Engineer: The target is a cupredoxin domain-containing protein from Betaproteobacteria: MIMQRIHAFLVPLLLTASLAVANGPAATAGPAVEVLIEEYKFKPADLKIKAGTTVKWVNKERRTSHSVLFTGPGGFESARFFPDESYSRKFDKPGIYPYTCGPHPEMLGKIEVVD

The starting design is a 94-residue minibinder: GYSEEEVRAMSAEQLLRAQQELARRLEREIRRARARGPRARPRFRDDLYMAYFYFRKRAERIQERELRRGGFSRVFLRIVEAQQRLARLLAQEQ

Predicted complex (target, then binder):
Amino acid sequence: MIMQRIHAFLVPLLLTASLAVANGPAATAGPAVEVLIEEYKFKPADLKIKAGTTVKWVNKERRTSHSVLFTGPGGFESARFFPDESYSRKFDKPGIYPYTCGPHPEMLGKIEVVD
Amino acid sequence: GYSEEEVRAMSAEQLLRAQQELARRLEREIRRARARGPRARPRFRDDLYMAYFYFRKRAERIQERELRRGGFSRVFLRIVEAQQRLARLLAQEQ
Repeated sequence: MIMQRIHAFLVPLLLTASLAVANGPAATAGPAVEVLIEEYKFKPADLKIKAGTTVKWVNKERRTSHSVLFTGPGGFESARFFPDESYSRKFDKPGIYPYTCGPHPEMLGKIEVVD
Repeated sequence: GYSEEEVRAMSAEQLLRAQQELARRLEREIRRARARGPRARPRFRDDLYMAYFYFRKRAERIQERELRRGGFSRVFLRIVEAQQRLARLLAQEQ
């Protein structure tokens, strides 16, 4: 029987291209400010940045997924990201951006964007 | 739910069965949410997301083994399809 061969591109793409990475590898991205997530806390919980800054939330839990749920005007929830994965968002507009983790609403955070 | 240790030990056939079981659970949760109204969305427990993540990691290990052996079995192709179905079902929380 001729061996069934599947091009590696299709299978790895199907497995790795799902919800695993919101922005993919950002090896050449501009500077990012990290918010670590561990012990069911955003670290730092309050973050002040200049407009144009990218914030990267990095999940440092071992057994828990997280998301970032923005509750202000135009708010949305990120996809879930798993241990050692991350989610990034660039903030171009000055303002106050409160957020929680969707599945863990007691986890509070805030981004303050200034000119 | 599934522990990381339990999933890491699964055969390809066991993983496929576990994926199918999770899909049925997610479909029930979606139906329950829709009973509350046509625009209601499910809110999945974190252990369901973690099972999906552990299944993905196990599938990747099986893929590496199949590549070293020169190709993909039919069971593995079903695992890939099942994993993509789980992603689509979980995405309905959005």

Where do they meet?

Analyst: Mainly at target loops carrying R63 to S65, E77 to P83 and G102, with a second patch on helical V11, L14 and L15. Binder helices 3 and 4 supply most contacts. All structures and binding outcomes here are computed, and none has been measured.

Engineer: With the start as the reference, what does R43Y do?

Analyst: Predicted binding is essentially unchanged, so the reference stays. This binder loop arginine forms a salt bridge with target E77 and hydrogen-bonds to the G102 backbone, whereas tyrosine only grazes P103. Removing a positive charge near target R80 may offset those losses.

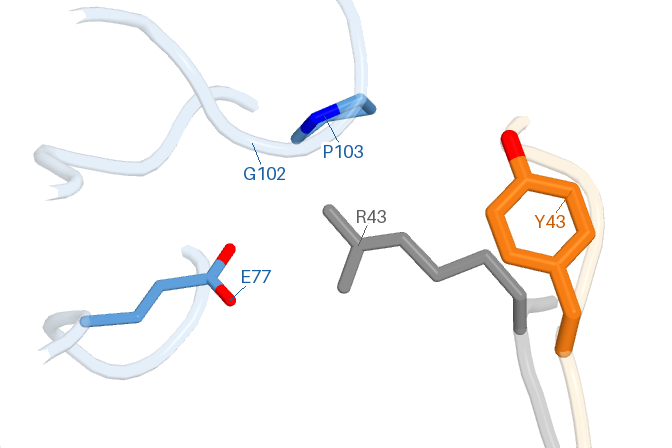
R43Y near target E77, G102 and P103, with the old side chain gray, the new orange and the target blue. Dashes in these pictures mark polar contacts in a single prediction; some don't hold up in repeat predictions, and the text doesn't count them.

Engineer: And F76Y+Q94K?

Analyst: Predicted binding is weaker. In helix 4, F76 lies against target V11 and L15, while terminal Q94 brushes E77 to A79. The variant cannot be placed reliably, and neither swap can be singled out.

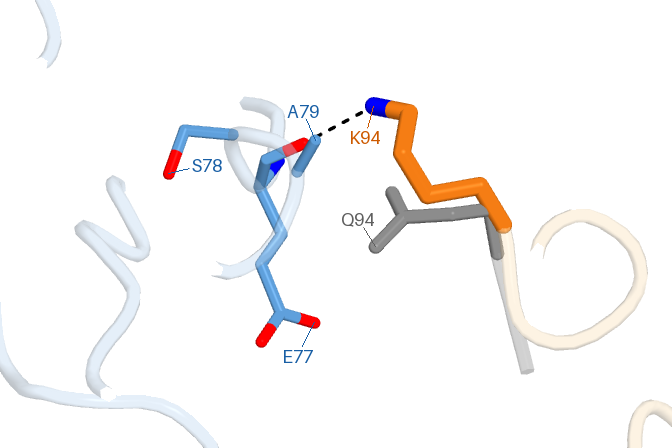
Q94K beside target E77, S78 and A79.

Engineer: What about Y49M, in helix 3?

Analyst: It is a better predicted binder and becomes the reference. Both side chains rest on target R80 and F82, but flexible methionine may let its neighbors settle differently. Binder D46 trades contacts with T64 and the S65 backbone for a hydrogen bond to H104, and R43 gains P103 while losing its G102 hydrogen bond.

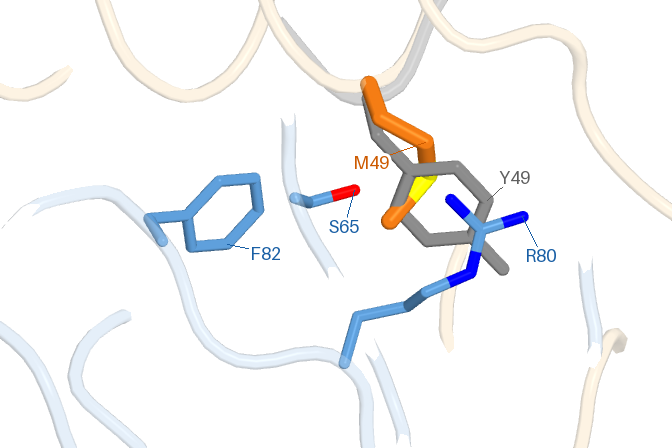
Y49M with target S65, R80 and F82.

Engineer: F53V, one turn along?

Analyst: It falls far behind in the prediction, with no dependable pose. F53 covers target F82 and P83, and short, branched valine probably cannot replace that ring's packing.

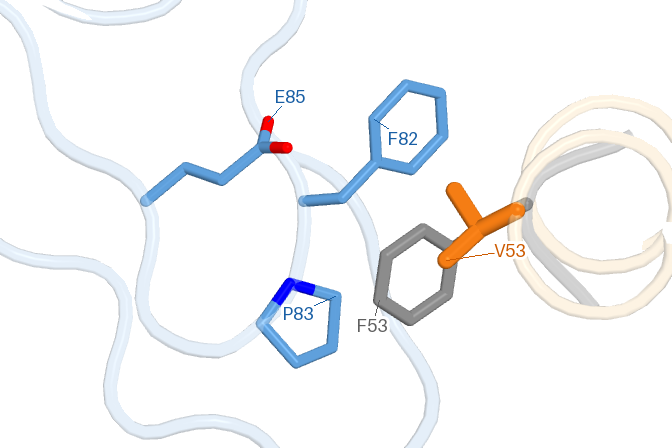
F53V laid onto the reference pose, near target F82, P83 and E85.

Engineer: How does R43K fare?

Analyst: It is expected to be a weaker binder. Lysine keeps the E77 salt bridge but leaves target G102 and P103. Since tyrosine was tolerated without that bridge, a broad, flat group may matter more than charge.

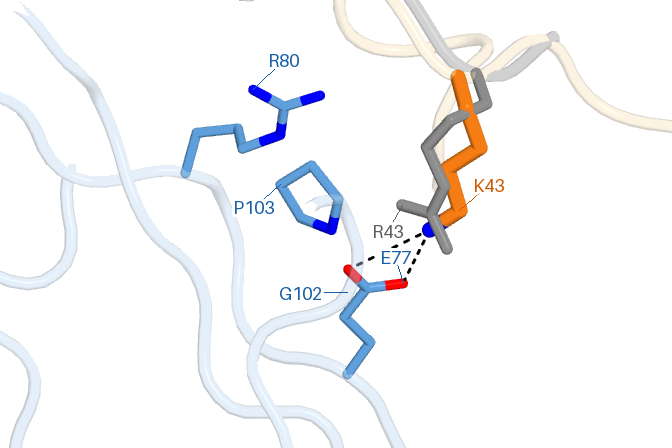
R43K among target E77, R80, G102 and P103.

Engineer: E93D, at the end of helix 4?

Analyst: The swap is predicted to be tolerated, leaving the reference as it is. The pose shifts and binder Q94 leaves target A79, but the shorter acid still pairs with R80.

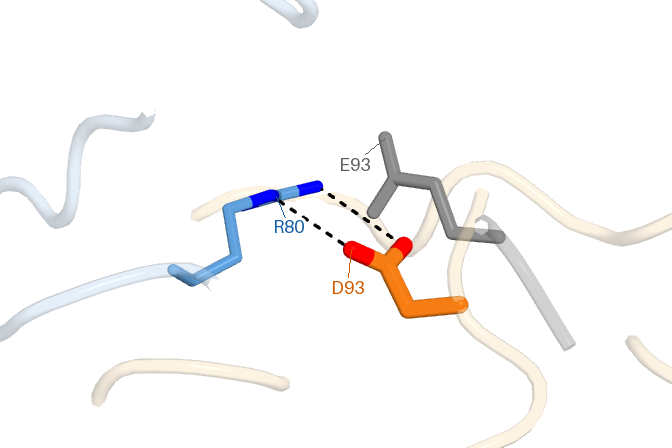
E93D next to target R80.

Engineer: And E93Y?

Analyst: Predicted binding is much weaker, and the placement becomes uncertain. Tyrosine cannot form the salt bridge with target R80 that both acids make, suggesting the negative charge matters.

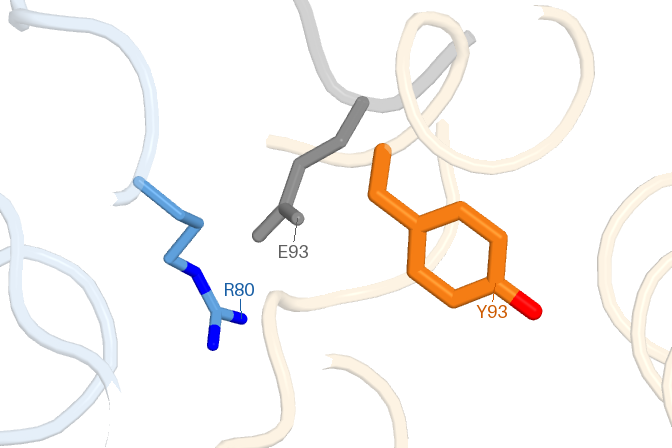
E93Y laid onto the reference pose, by target R80.

Engineer: What happens with E60D, in helix 3?

Analyst: It is a poorer predicted binder. Glutamate only skims target L15, and aspartate makes no lasting contact. That hardly explains the drop, though aspartate's lower helix propensity might contribute.

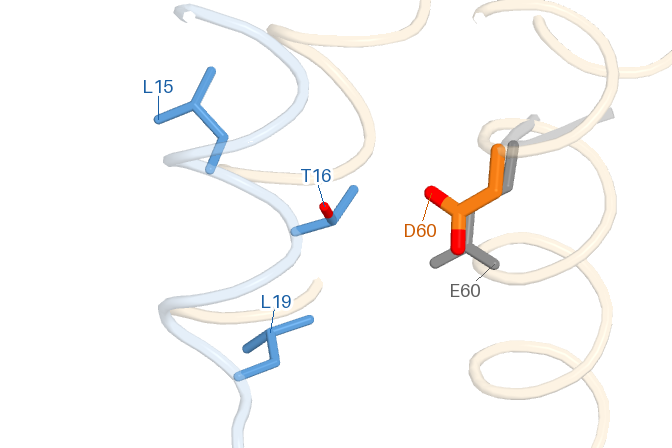
E60D near target L15, T16 and L19.

Engineer: Q94L, at the binder's tip?

Analyst: This variant comes out ahead in the prediction and is the new reference. Both residues touch target A79, whose methyl group may suit leucine better. The only added interaction is an unfavorable approach of binder E93 to E77, so the explanation is tentative.

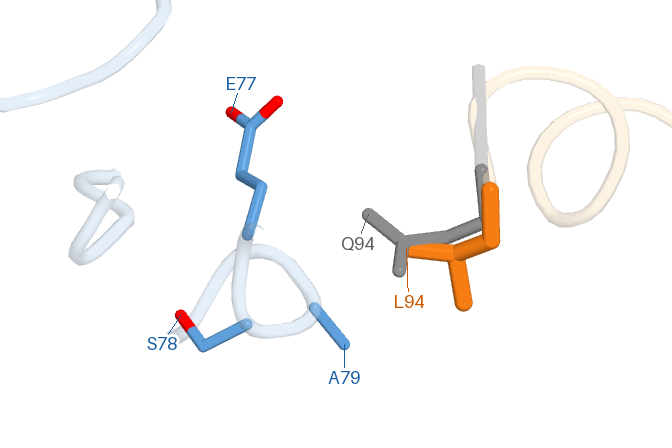
Q94L alongside target E77, S78 and A79.

Engineer: What about R43M+F53M?

Analyst: The pair is predicted to be severely damaging. M43 holds no steady contact, and M53 keeps target P83 but loses F82. The pose moves, breaking binder D46's links to R80 and H104. Either swap could be responsible.

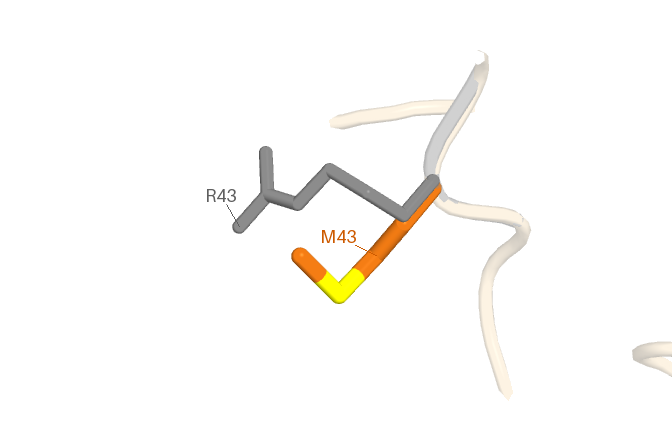
R43M, with the old binder laid onto the new pose and no target residue close enough to draw.

Engineer: And F53D?

Analyst: It is expected to be a far weaker binder, with no reliable pose. Aspartate would replace the ring on target F82 and P83 with a small, charged group, probably a poor match for that nonpolar surface.

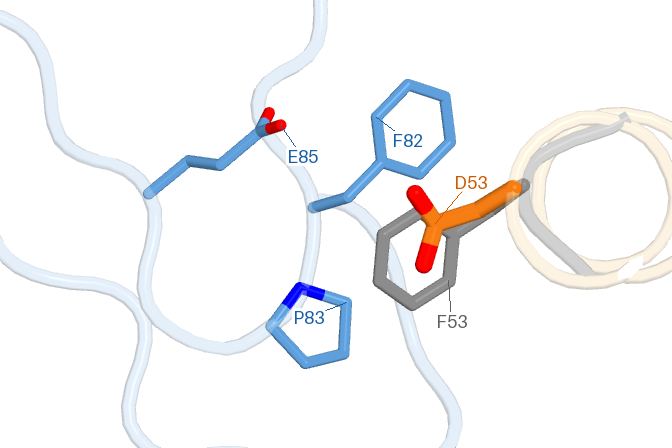
F53D laid onto the reference pose, by target F82, P83 and E85.

Engineer: Y52L+F53M?

Analyst: Again predicted binding is much weaker, and no clear pose emerges. Both original helix 3 rings contact target F82. Aliphatic replacements may fit it poorly, but their separate effects are unknown.

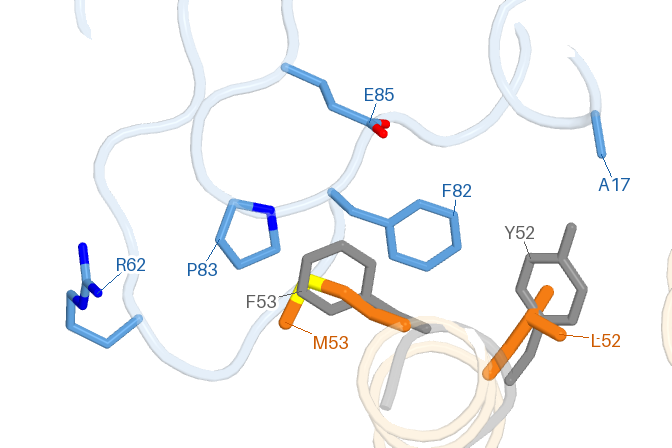
Y52L+F53M laid onto the reference pose, with target A17, R62, F82, P83 and E85.

Engineer: How about Q63L+L94T?

Analyst: Predicted binding is stronger, and both swaps enter the reference. In helix 3, binder Q63 touches target V11, whereas L63 meets L15, a plausible hydrophobic match. Position 94 moves from A79 to E77. The credit cannot be divided between them.

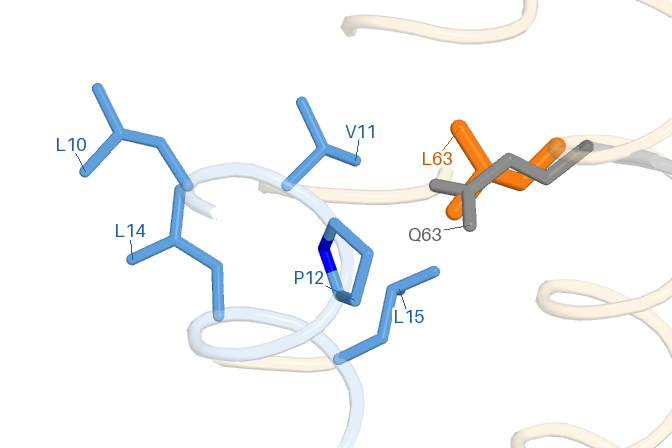
Q63L with target L10, V11, P12, L14 and L15.

Engineer: R56Y, also in helix 3?

Analyst: It comes out behind in the prediction. Arginine's salt bridge to target E85 disappears, and tyrosine rests on P12 in a shifted pose. The charge pair probably helps hold the helix in position.

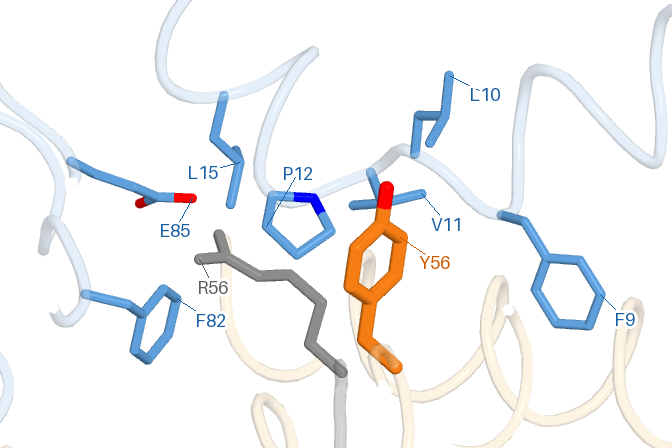
R56Y with target residues including P12, F82 and E85.

Engineer: What does E60F do?

Analyst: Predicted binding stays about level, so the reference stands. Glutamate has no steady partner, while phenylalanine reaches target P12, L15 and T16. Extra contact here brings no evident benefit.

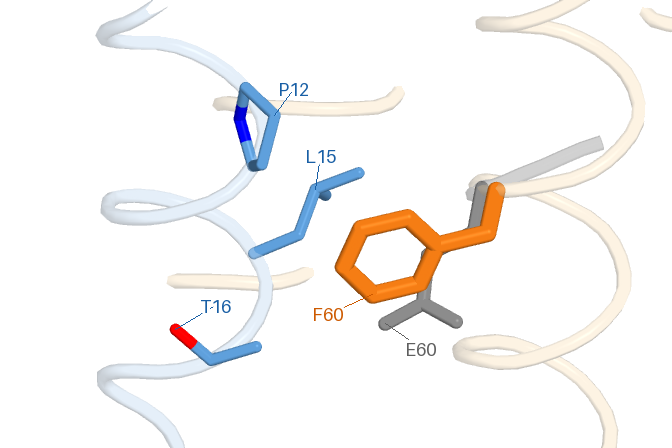
E60F beside target P12, L15 and T16.

Engineer: And E4D, in helix 1?

Analyst: It is predicted to be tolerated and is not carried forward. Neither acid engages the target consistently, which fits the lack of effect.

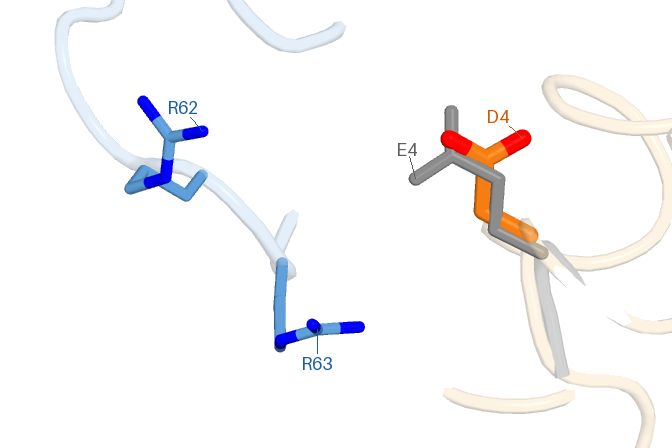
E4D with target R62 and R63.

Engineer: M49Y+F53Y?

Analyst: That is a far poorer predicted binder. Position 49 still meets target R80 and F82, and 53 still meets F82 and P83, but binder D46 exchanges H104 for S65. Undoing Y49M may contribute, as may the added hydroxyl at 53.

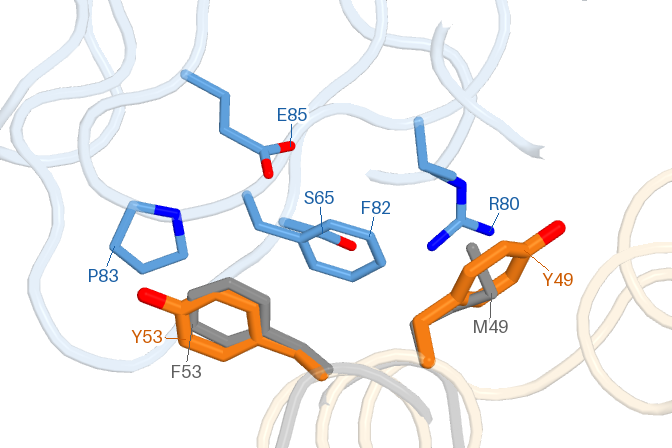
M49Y+F53Y among target S65, R80, F82, P83 and E85.

Engineer: How does R43K do on the current reference?

Analyst: Predicted binding is weaker here too. Lysine again retains target E77 but gives up G102 and P103, and binder T94 loses E77. The salt bridge alone seems insufficient.

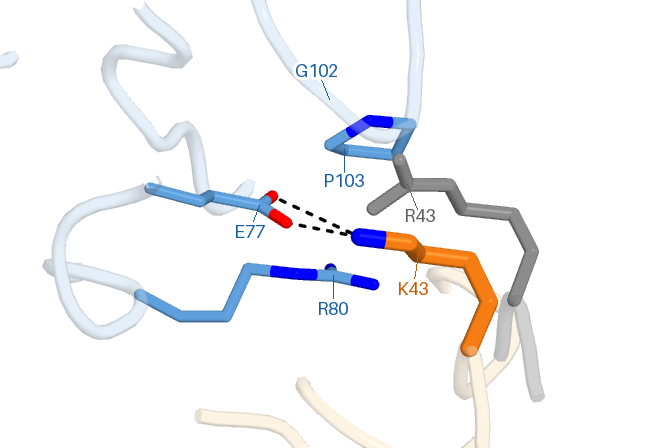
R43K near target E77, R80, G102 and P103.

Engineer: Which design is best overall?

Analyst: The one carrying Y49M+Q63L+Q94T, with a confidently modelled interface and much stronger predicted binding than the start: GYSEEEVRAMSAEQLLRAQQELARRLEREIRRARARGPRARPRFRDDLMMAYFYFRKRAERILERELRRGGFSRVFLRIVEAQQRLARLLAQET

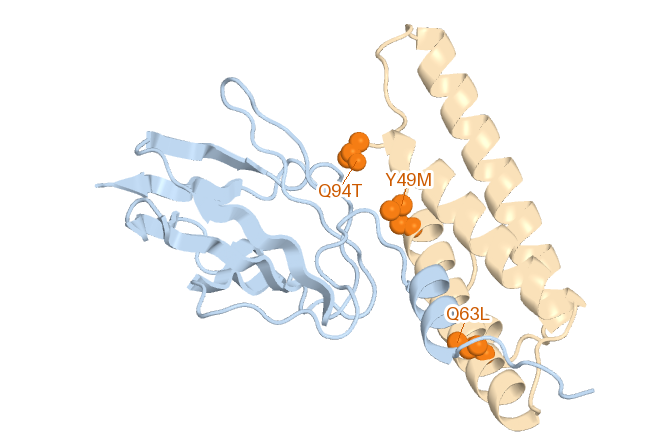
The final complex, with the target pale blue, the binder pale orange and side chains differing from the start as orange spheres.

Engineer: So what does this target want from a binder?

Analyst: The predictions favor a hydrophobic center over target F82 and P83, built from binder F53, Y52 and M50, with methionine preferred to tyrosine at 49. Around it they favor complementary charges: D46 and an acid at 93 for target R80, and R56 for E85. Binder R43 pairs with E77 while covering G102 and P103, though tyrosine was tolerated in the starting design. Leucine at 63, facing target L15, is favored together with threonine at 94.

They argue most strongly against replacing F53, since every variant doing so falls far behind, and against tyrosine at 93. Lysine at 43, tyrosine at 56 and aspartate at 60 are also predicted to weaken binding.